User: A loop leucine of the target, tRNA-(Guanine-N1)-methyltransferase from Actinomycetes, sits among hydrophobic side chains of a 74-residue minibinder. What does the site around it favor?

Target: MSDIALGSVDDIPLGEGRAYAVEGQQIAVFRLRDGSLCALDAVCPHRGGPLADGLIDTKVVVCPLHNFTYDLQTGSEVAGGGVAVTAYSVHADETGMLRLRMDGNSPPLRCGDTASSSAEDFPVW

Starting binder: SESLIYRFARLMRRLRRTKDPEERRRIIREIMRVMREMIREDPRFRRRLYRFLLRNRDISEDVKREFFEFLRRQ

Reply: That leucine, Leu55, forms a nonpolar patch with target Val62 and Pro64, which the binder covers with its first and third helices. Every structure and outcome here is computed, and none is measured in a laboratory.

User: What does R13T/L49W do in the first trial?

Reply: Predicted affinity decreases sharply. Binder Arg13, in helix 1, rests against target Asn67 and hydrogen-bonds to its backbone, whereas the shorter threonine makes no lasting contact. Trp49, in helix 3, meets target Leu55 more fully than leucine does, but binder Phe8 and Ala9 lose their hydrophobic contacts. Either substitution could be responsible.

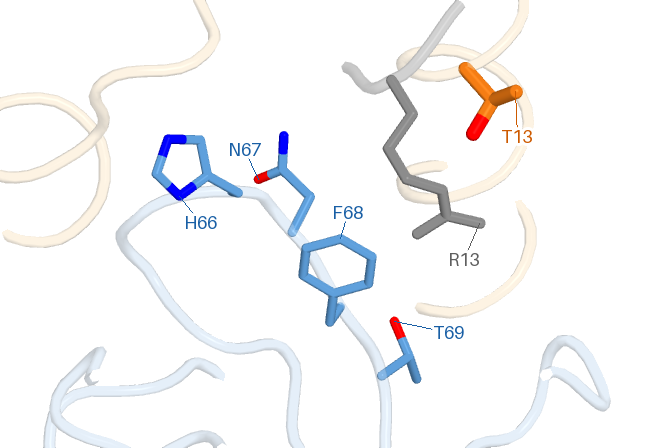
R13T beside target Asn67, with the old side chain gray, the new one orange and target residues blue. Only one of the repeated predictions is pictured each time, with dashes for its possible hydrogen bonds; some don't hold up in repeat predictions, and the text doesn't count them.

User: What about F52E/D58Q?

Reply: It underperforms badly in silico. Binder Phe52, in helix 3, covers target Leu55, Val62, Cys63 and Pro64. Glutamate gives up Val62 and Cys63 and bonds to target Asn67, while binder Gln58 loses the aspartate's hydrogen bonds to target His66 and Asn67. Charge on a nonpolar patch is plausibly part of the cost.

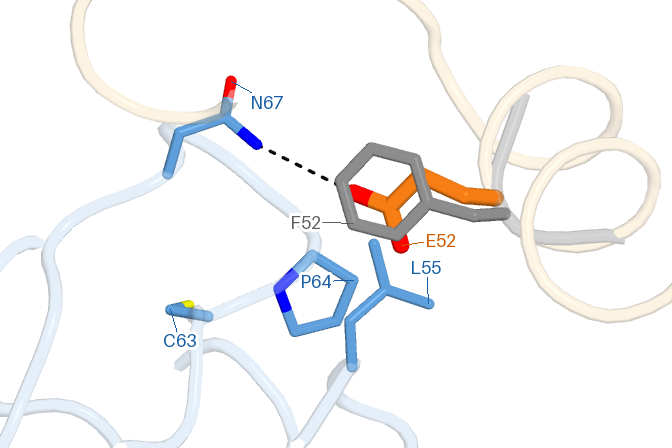
F52E near target Leu55, Pro64 and Asn67, with the old binder overlaid on the new pose.

User: And F52K alone?

Reply: This is predicted to bind worse. Lysine also lets go of target Val62 and Cys63, and its hydrogen bonds to target Pro64 and Asn67 merely replace those from binder Asn56. The likely problem is stripping water from a charged group.

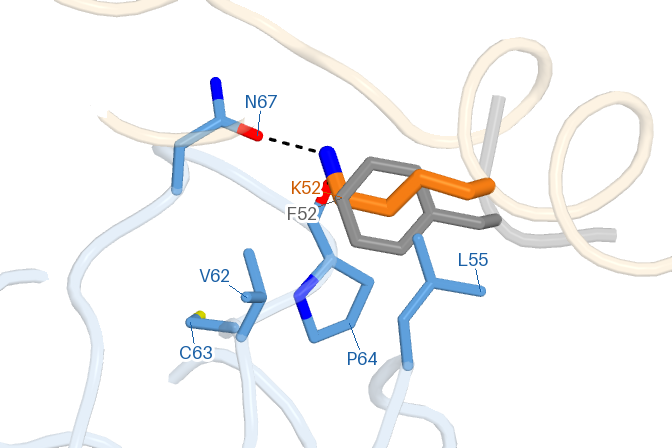
F52K among target Leu55, Val62, Pro64 and Asn67.

User: How does A9K fare?

Reply: It is predicted to be strongly deleterious. Binder Ala9, in helix 1, sets its methyl group against target Val62. With lysine, the binder cannot be placed reliably, so there are no new contacts to interpret. A long, charged side chain probably fits poorly at such close range.

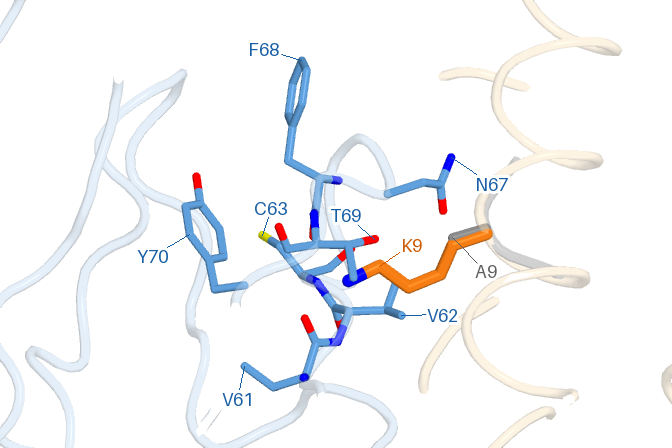
A9K overlaid on the earlier design's pose, near target Val62, Asn67 and Thr69.

User: What happens with R48F/N56Q?

Reply: Predicted affinity is essentially unchanged. Binder Arg48, in helix 3, forms a salt bridge with target Glu16 and a hydrogen bond to the target Leu14 backbone. Phenylalanine only leans on Glu16, but binder Arg44 picks up the Leu14 bond, perhaps compensating. In the binder's loop, Gln56 preserves the amide chemistry and the bonds to target Pro64 and Asn67.

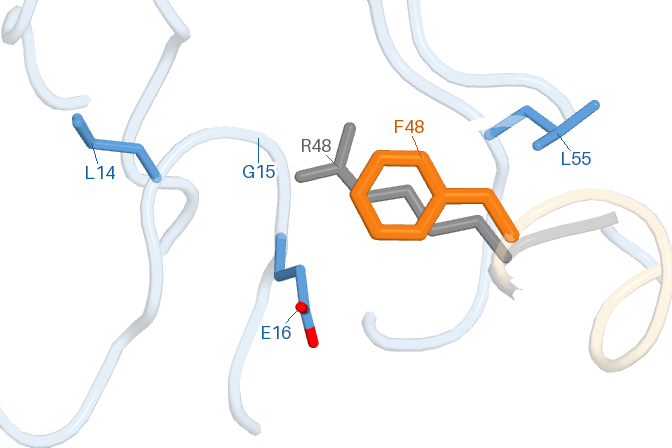
R48F beside target Leu14, Gly15 and Glu16.

User: And A9W?

Reply: Predicted affinity is lower. Tryptophan reaches beyond target Val62 to Asn67, Thr69, Val78 and Ala79, even adding hydrogen bonds. However, binder Ile5 loses target Val62, binder Tyr6 loses target Thr69, and binder Arg13 loses its bond to the target backbone. The large ring seems to gain contacts at its neighbors' expense.

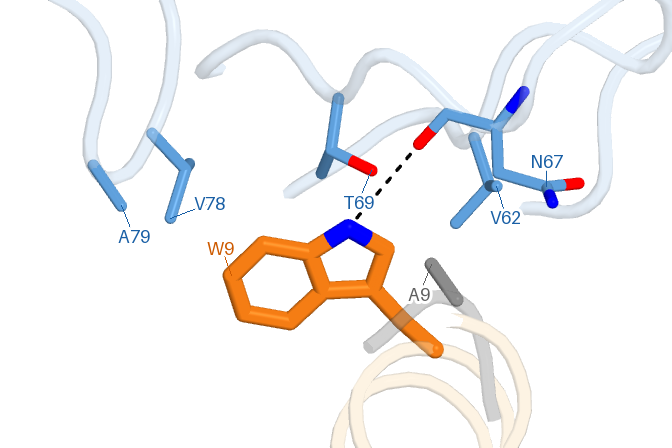
A9W among target Val62, Asn67, Thr69 and Val78.

User: How does Y6A/R55M compare?

Reply: It outperforms the starting design in silico and becomes the running best, so both substitutions carry forward. In helix 1, Ala6 drops the tyrosine's contacts with target Thr69 and Val78. In helix 3, Met55 stays against target Asp53 and Pro64 but lacks arginine's salt bridge to Asp53. Methionine may suit the proline's nonpolar ring, but the contacts do not explain the gain or single out either substitution.

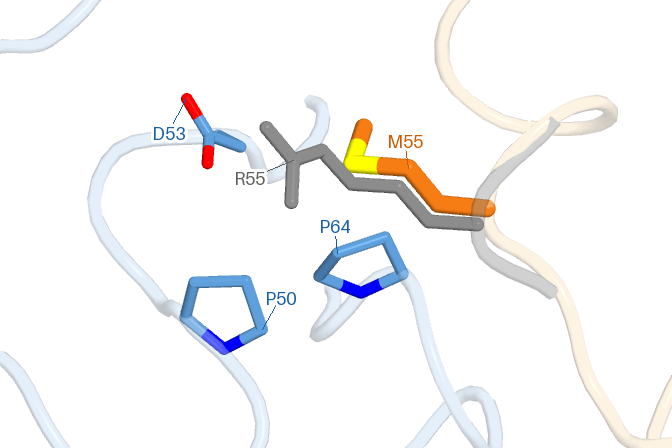
R55M near target Pro50, Asp53 and Pro64.

User: What does R48K do on that background?

Reply: It is predicted to be neutral. Lysine bonds to the target backbone at Gly15 instead of Leu14 and touches Glu16 without the salt bridge. This part of the site appears to accept several arrangements.

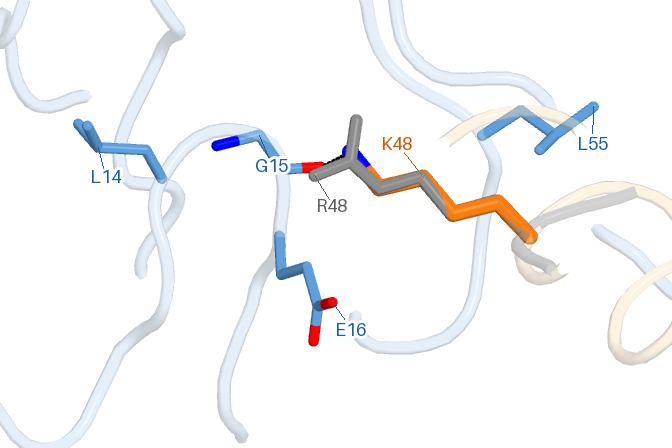
R48K beside target Leu14, Gly15 and Glu16.

User: And R13K/R57Q?

Reply: The pair matches the running best in silico. Binder Lys13 still lies against target Asn67 and Phe68, though without the hydrogen bond. Binder Gln57 adds a bond to target His66 and keeps the backbone pairing with target Leu65, which needs no particular side chain. Like other neutral substitutions, these are not retained.

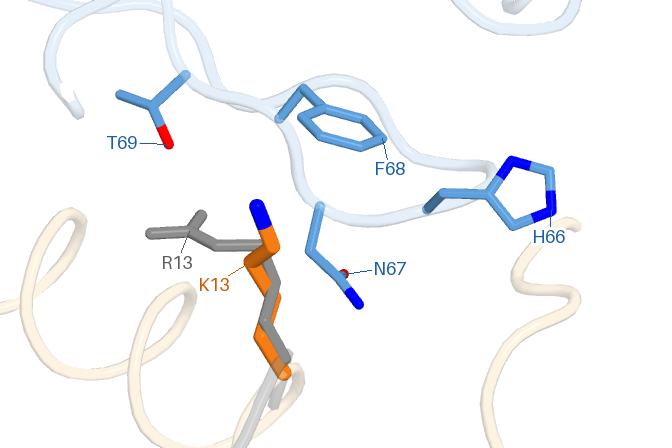
R13K next to target Asn67 and Phe68.

User: What about M55Y?

Reply: Predicted affinity decreases. Tyrosine keeps methionine's contacts with target Asp53 and Pro64, reaches Pro50 and hydrogen-bonds to Asp53. Those contacts do not account for the loss, though a rigid ring may fit less comfortably than a flexible chain.

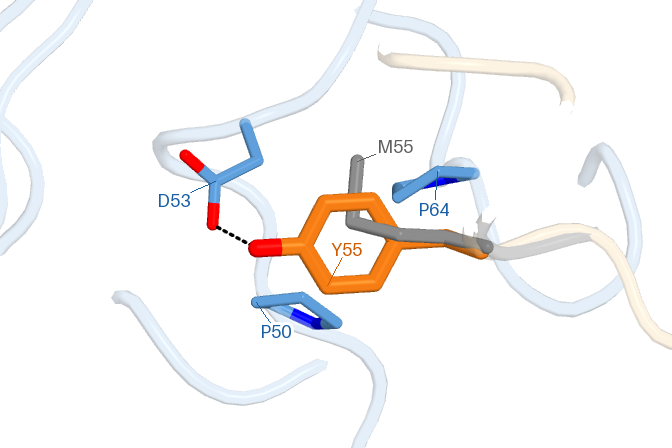
M55Y near target Pro50, Asp53 and Pro64, with the old binder overlaid on the new pose.

User: How does F45Y/F52Y do?

Reply: It is predicted to bind about as well as the running best. Both helix 3 rings stay on target Leu55. Binder Tyr45 adds a bond to the target Ile56 backbone, and binder Tyr52 to target Asn67 and the Cys63 backbone. These bonds may only repay the cost of taking the hydroxyls out of water.

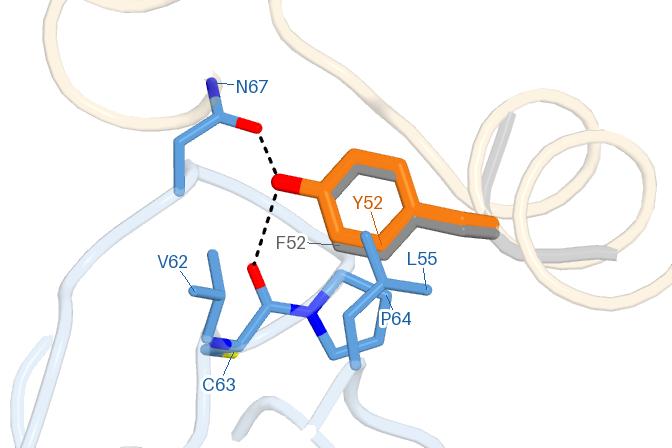
F52Y among target Leu55, Cys63, Pro64 and Asn67.

User: And M55R/R57Q?

Reply: Predicted affinity holds steady. Binder Arg55 trades methionine's close contacts for a salt bridge with target Asp53, and binder Gln57 again bonds to target His66. This cautions against crediting methionine alone for the earlier gain, although Gln57 could mask a difference.

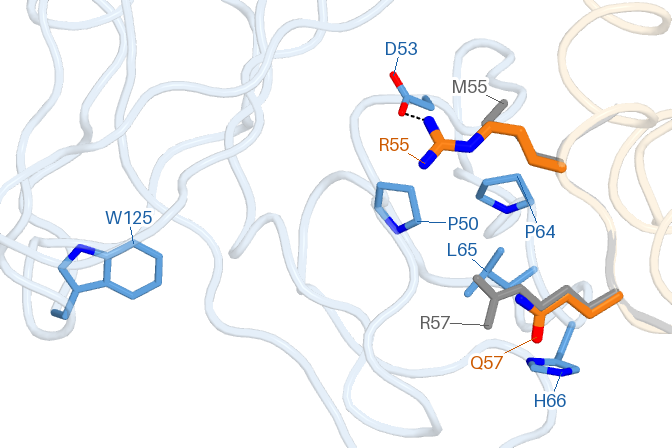
M55R/R57Q near target Asp53, Pro64, Leu65 and His66.

User: What does A9K do with Ala6 and Met55 in place?

Reply: Predicted affinity is far lower. Lysine swaps alanine's contacts with target Val62 and Asn67 for a hydrogen bond to Thr69. The binder shifts, and its Met12 and Arg13 come away from target Asn67, again suggesting too little room.

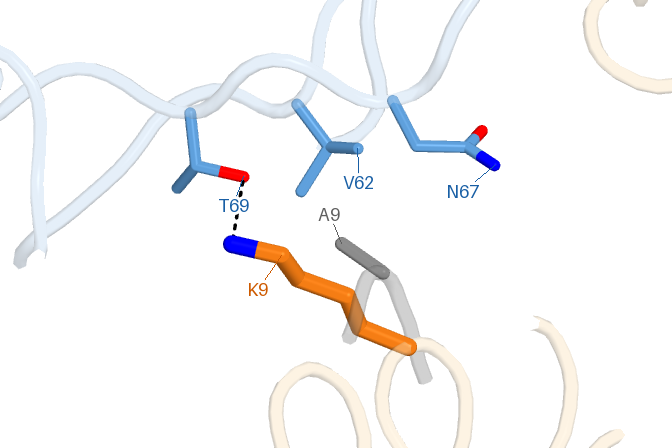
A9K beside target Val62, Asn67 and Thr69.

User: What about M55F?

Reply: It underperforms by a wide margin in silico. Phenylalanine touches target Asp53 and Pro64 just as methionine does, so the contacts leave this unexplained. An aromatic ring may sit awkwardly here, and this one lacks tyrosine's hydroxyl to engage the aspartate.

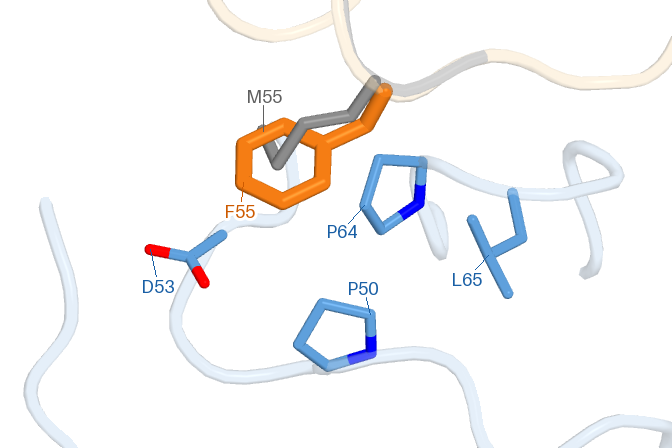
M55F near target Pro50, Asp53 and Pro64.

User: And F52N?

Reply: The substitution is predicted to be neutral. Of phenylalanine's target partners, asparagine keeps only Leu55. Binder Asn56 also loses its bond to target Pro64, while binder Met55 reaches target Pro50. The contacts do not explain this tolerance, but it suggests that the trouble with Lys52 is its charge more than the missing ring.

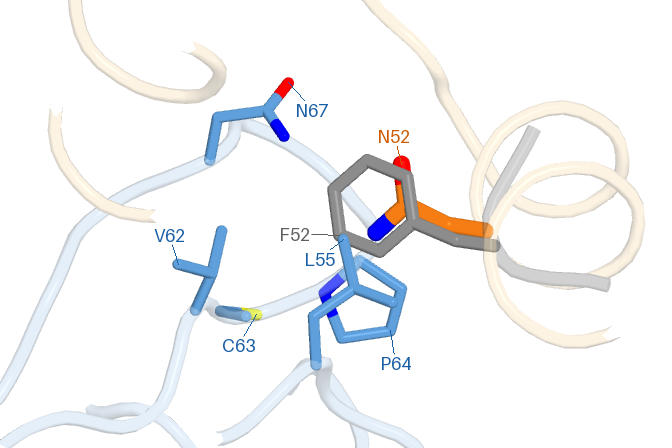
F52N among target Leu55, Val62 and Pro64.

User: How does I5K/F52M fare?

Reply: It is predicted to bind much worse. Binder Ile5, in helix 1, nestles among target Leu55, Ile56, Asp57 and Val62, sharing the nonpolar patch with binder Phe52. The variant has no dependable placement on the target. Burying lysine's charge is a plausible cause, but its effect cannot be separated from that of Met52.

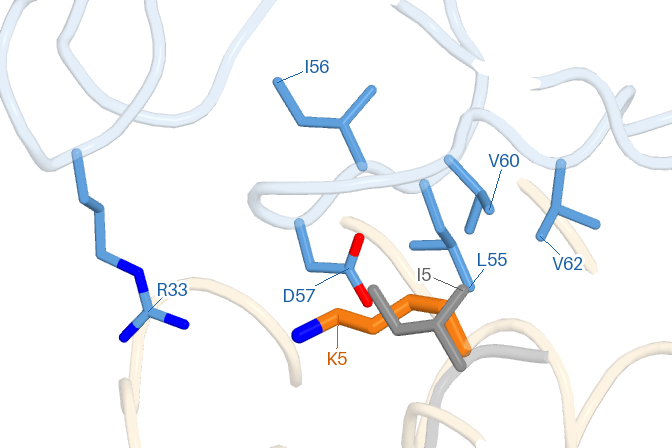
I5K near target Leu55, Ile56, Asp57 and Val62.

User: What about I5V?

Reply: Predicted affinity increases, and Val5 joins the running best. Valine keeps target Leu55, Ile56 and Asp57 and touches Val60 in place of Val62. Binder Met38 and Leu49 now settle against target Leu55 too. The smaller branched side chain may let the helices close more snugly around that leucine.

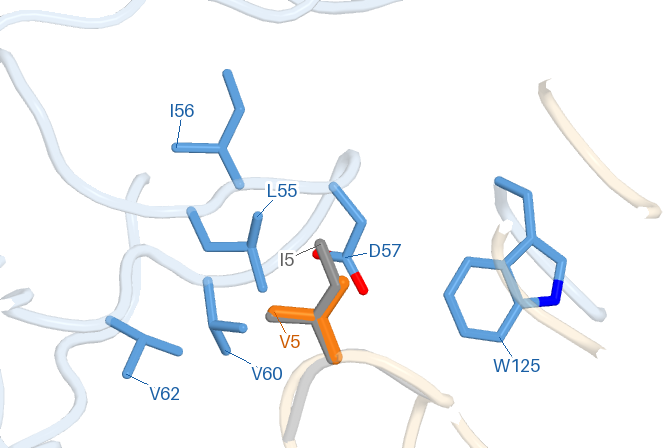
I5V among target Leu55, Asp57, Val60 and Val62, with the old binder overlaid on the new pose.

User: And S3T/A9G?

Reply: It performs on a par with the running best in silico. Binder Thr3, in the opening loop, keeps serine's bond to target Asp57 and adds contact with Lys59. Binder Gly9 only grazes target Val62, and binder Arg13 and Asp58 lose hydrogen bonds, while binder Ala6 reaches target Val60. Gains and losses may cancel.

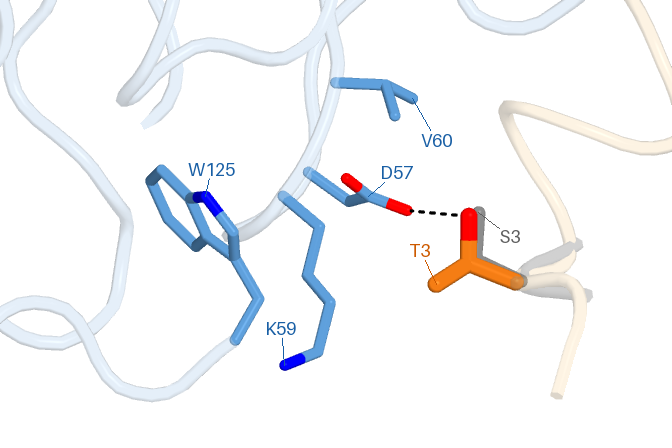
S3T beside target Asp57, Lys59 and Val60.

User: What does R48L do?

Reply: Predicted affinity stays about the same. Leucine touches target Glu16 without a salt bridge, and binder Arg44 again takes over the bond to the target Leu14 backbone. A positive charge at binder position 48 appears dispensable.

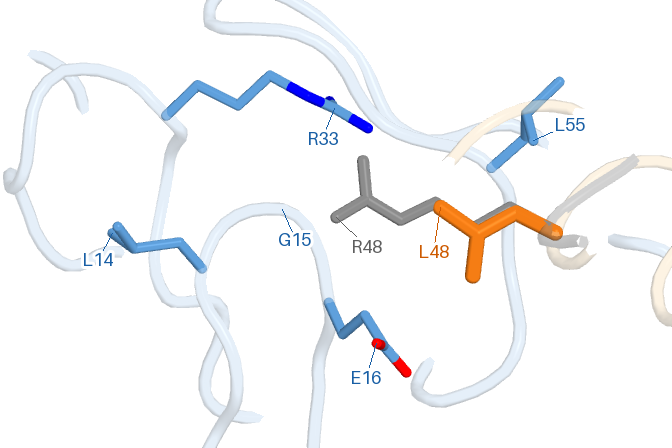
R48L beside target Leu14, Gly15 and Glu16.

User: Which design comes out best overall?

Reply: The one carrying I5V/Y6A/R55M, which is predicted to bind better than the start and has a confidently modelled interface.

Final binder: SESLVARFARLMRRLRRTKDPEERRRIIREIMRVMREMIREDPRFRRRLYRFLLMNRDISEDVKREFFEFLRRQ

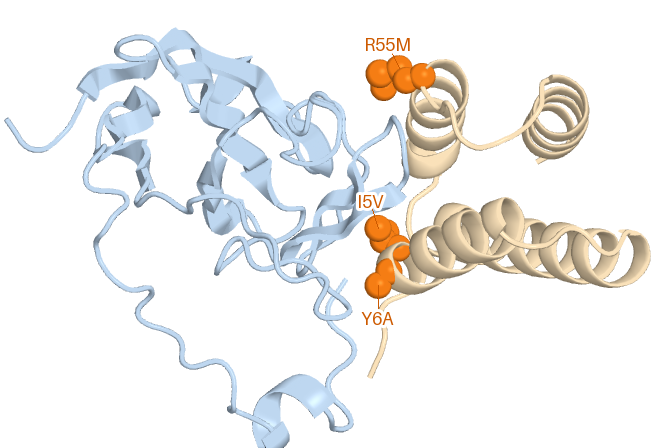
The final complex, with the target pale blue, the binder pale orange and side chains that differ from the start as orange spheres.

User: So what does this target want from a binder?

Reply: The predictions favor a close hydrophobic enclosure of target Leu55, supplied by binder Val5, Phe8, Met38, Phe45, Leu49 and Phe52. They prefer valine to isoleucine at binder position 5, a tiny side chain at 9, an uncharged one at 52, and flexible methionine or arginine at 55. Position 6 does not need its aromatic ring.

Around that core, binder Arg13 and loop residues 56 to 58 hydrogen-bond to the target stretch from Pro64 to Asn67, and a small hydroxyl side chain at binder position 3 meets target Asp57. Several polar replacements are tolerated there, while binder position 48 accepts both basic and hydrophobic residues.

The predictions argue against bulk at binder position 9, aromatic rings at 55 and charge at 52. Paired substitutions also cast suspicion on lysine at 5, threonine at 13, tryptophan at 49 and glutamine at 58. A snug fit appears to matter more here than added contacts.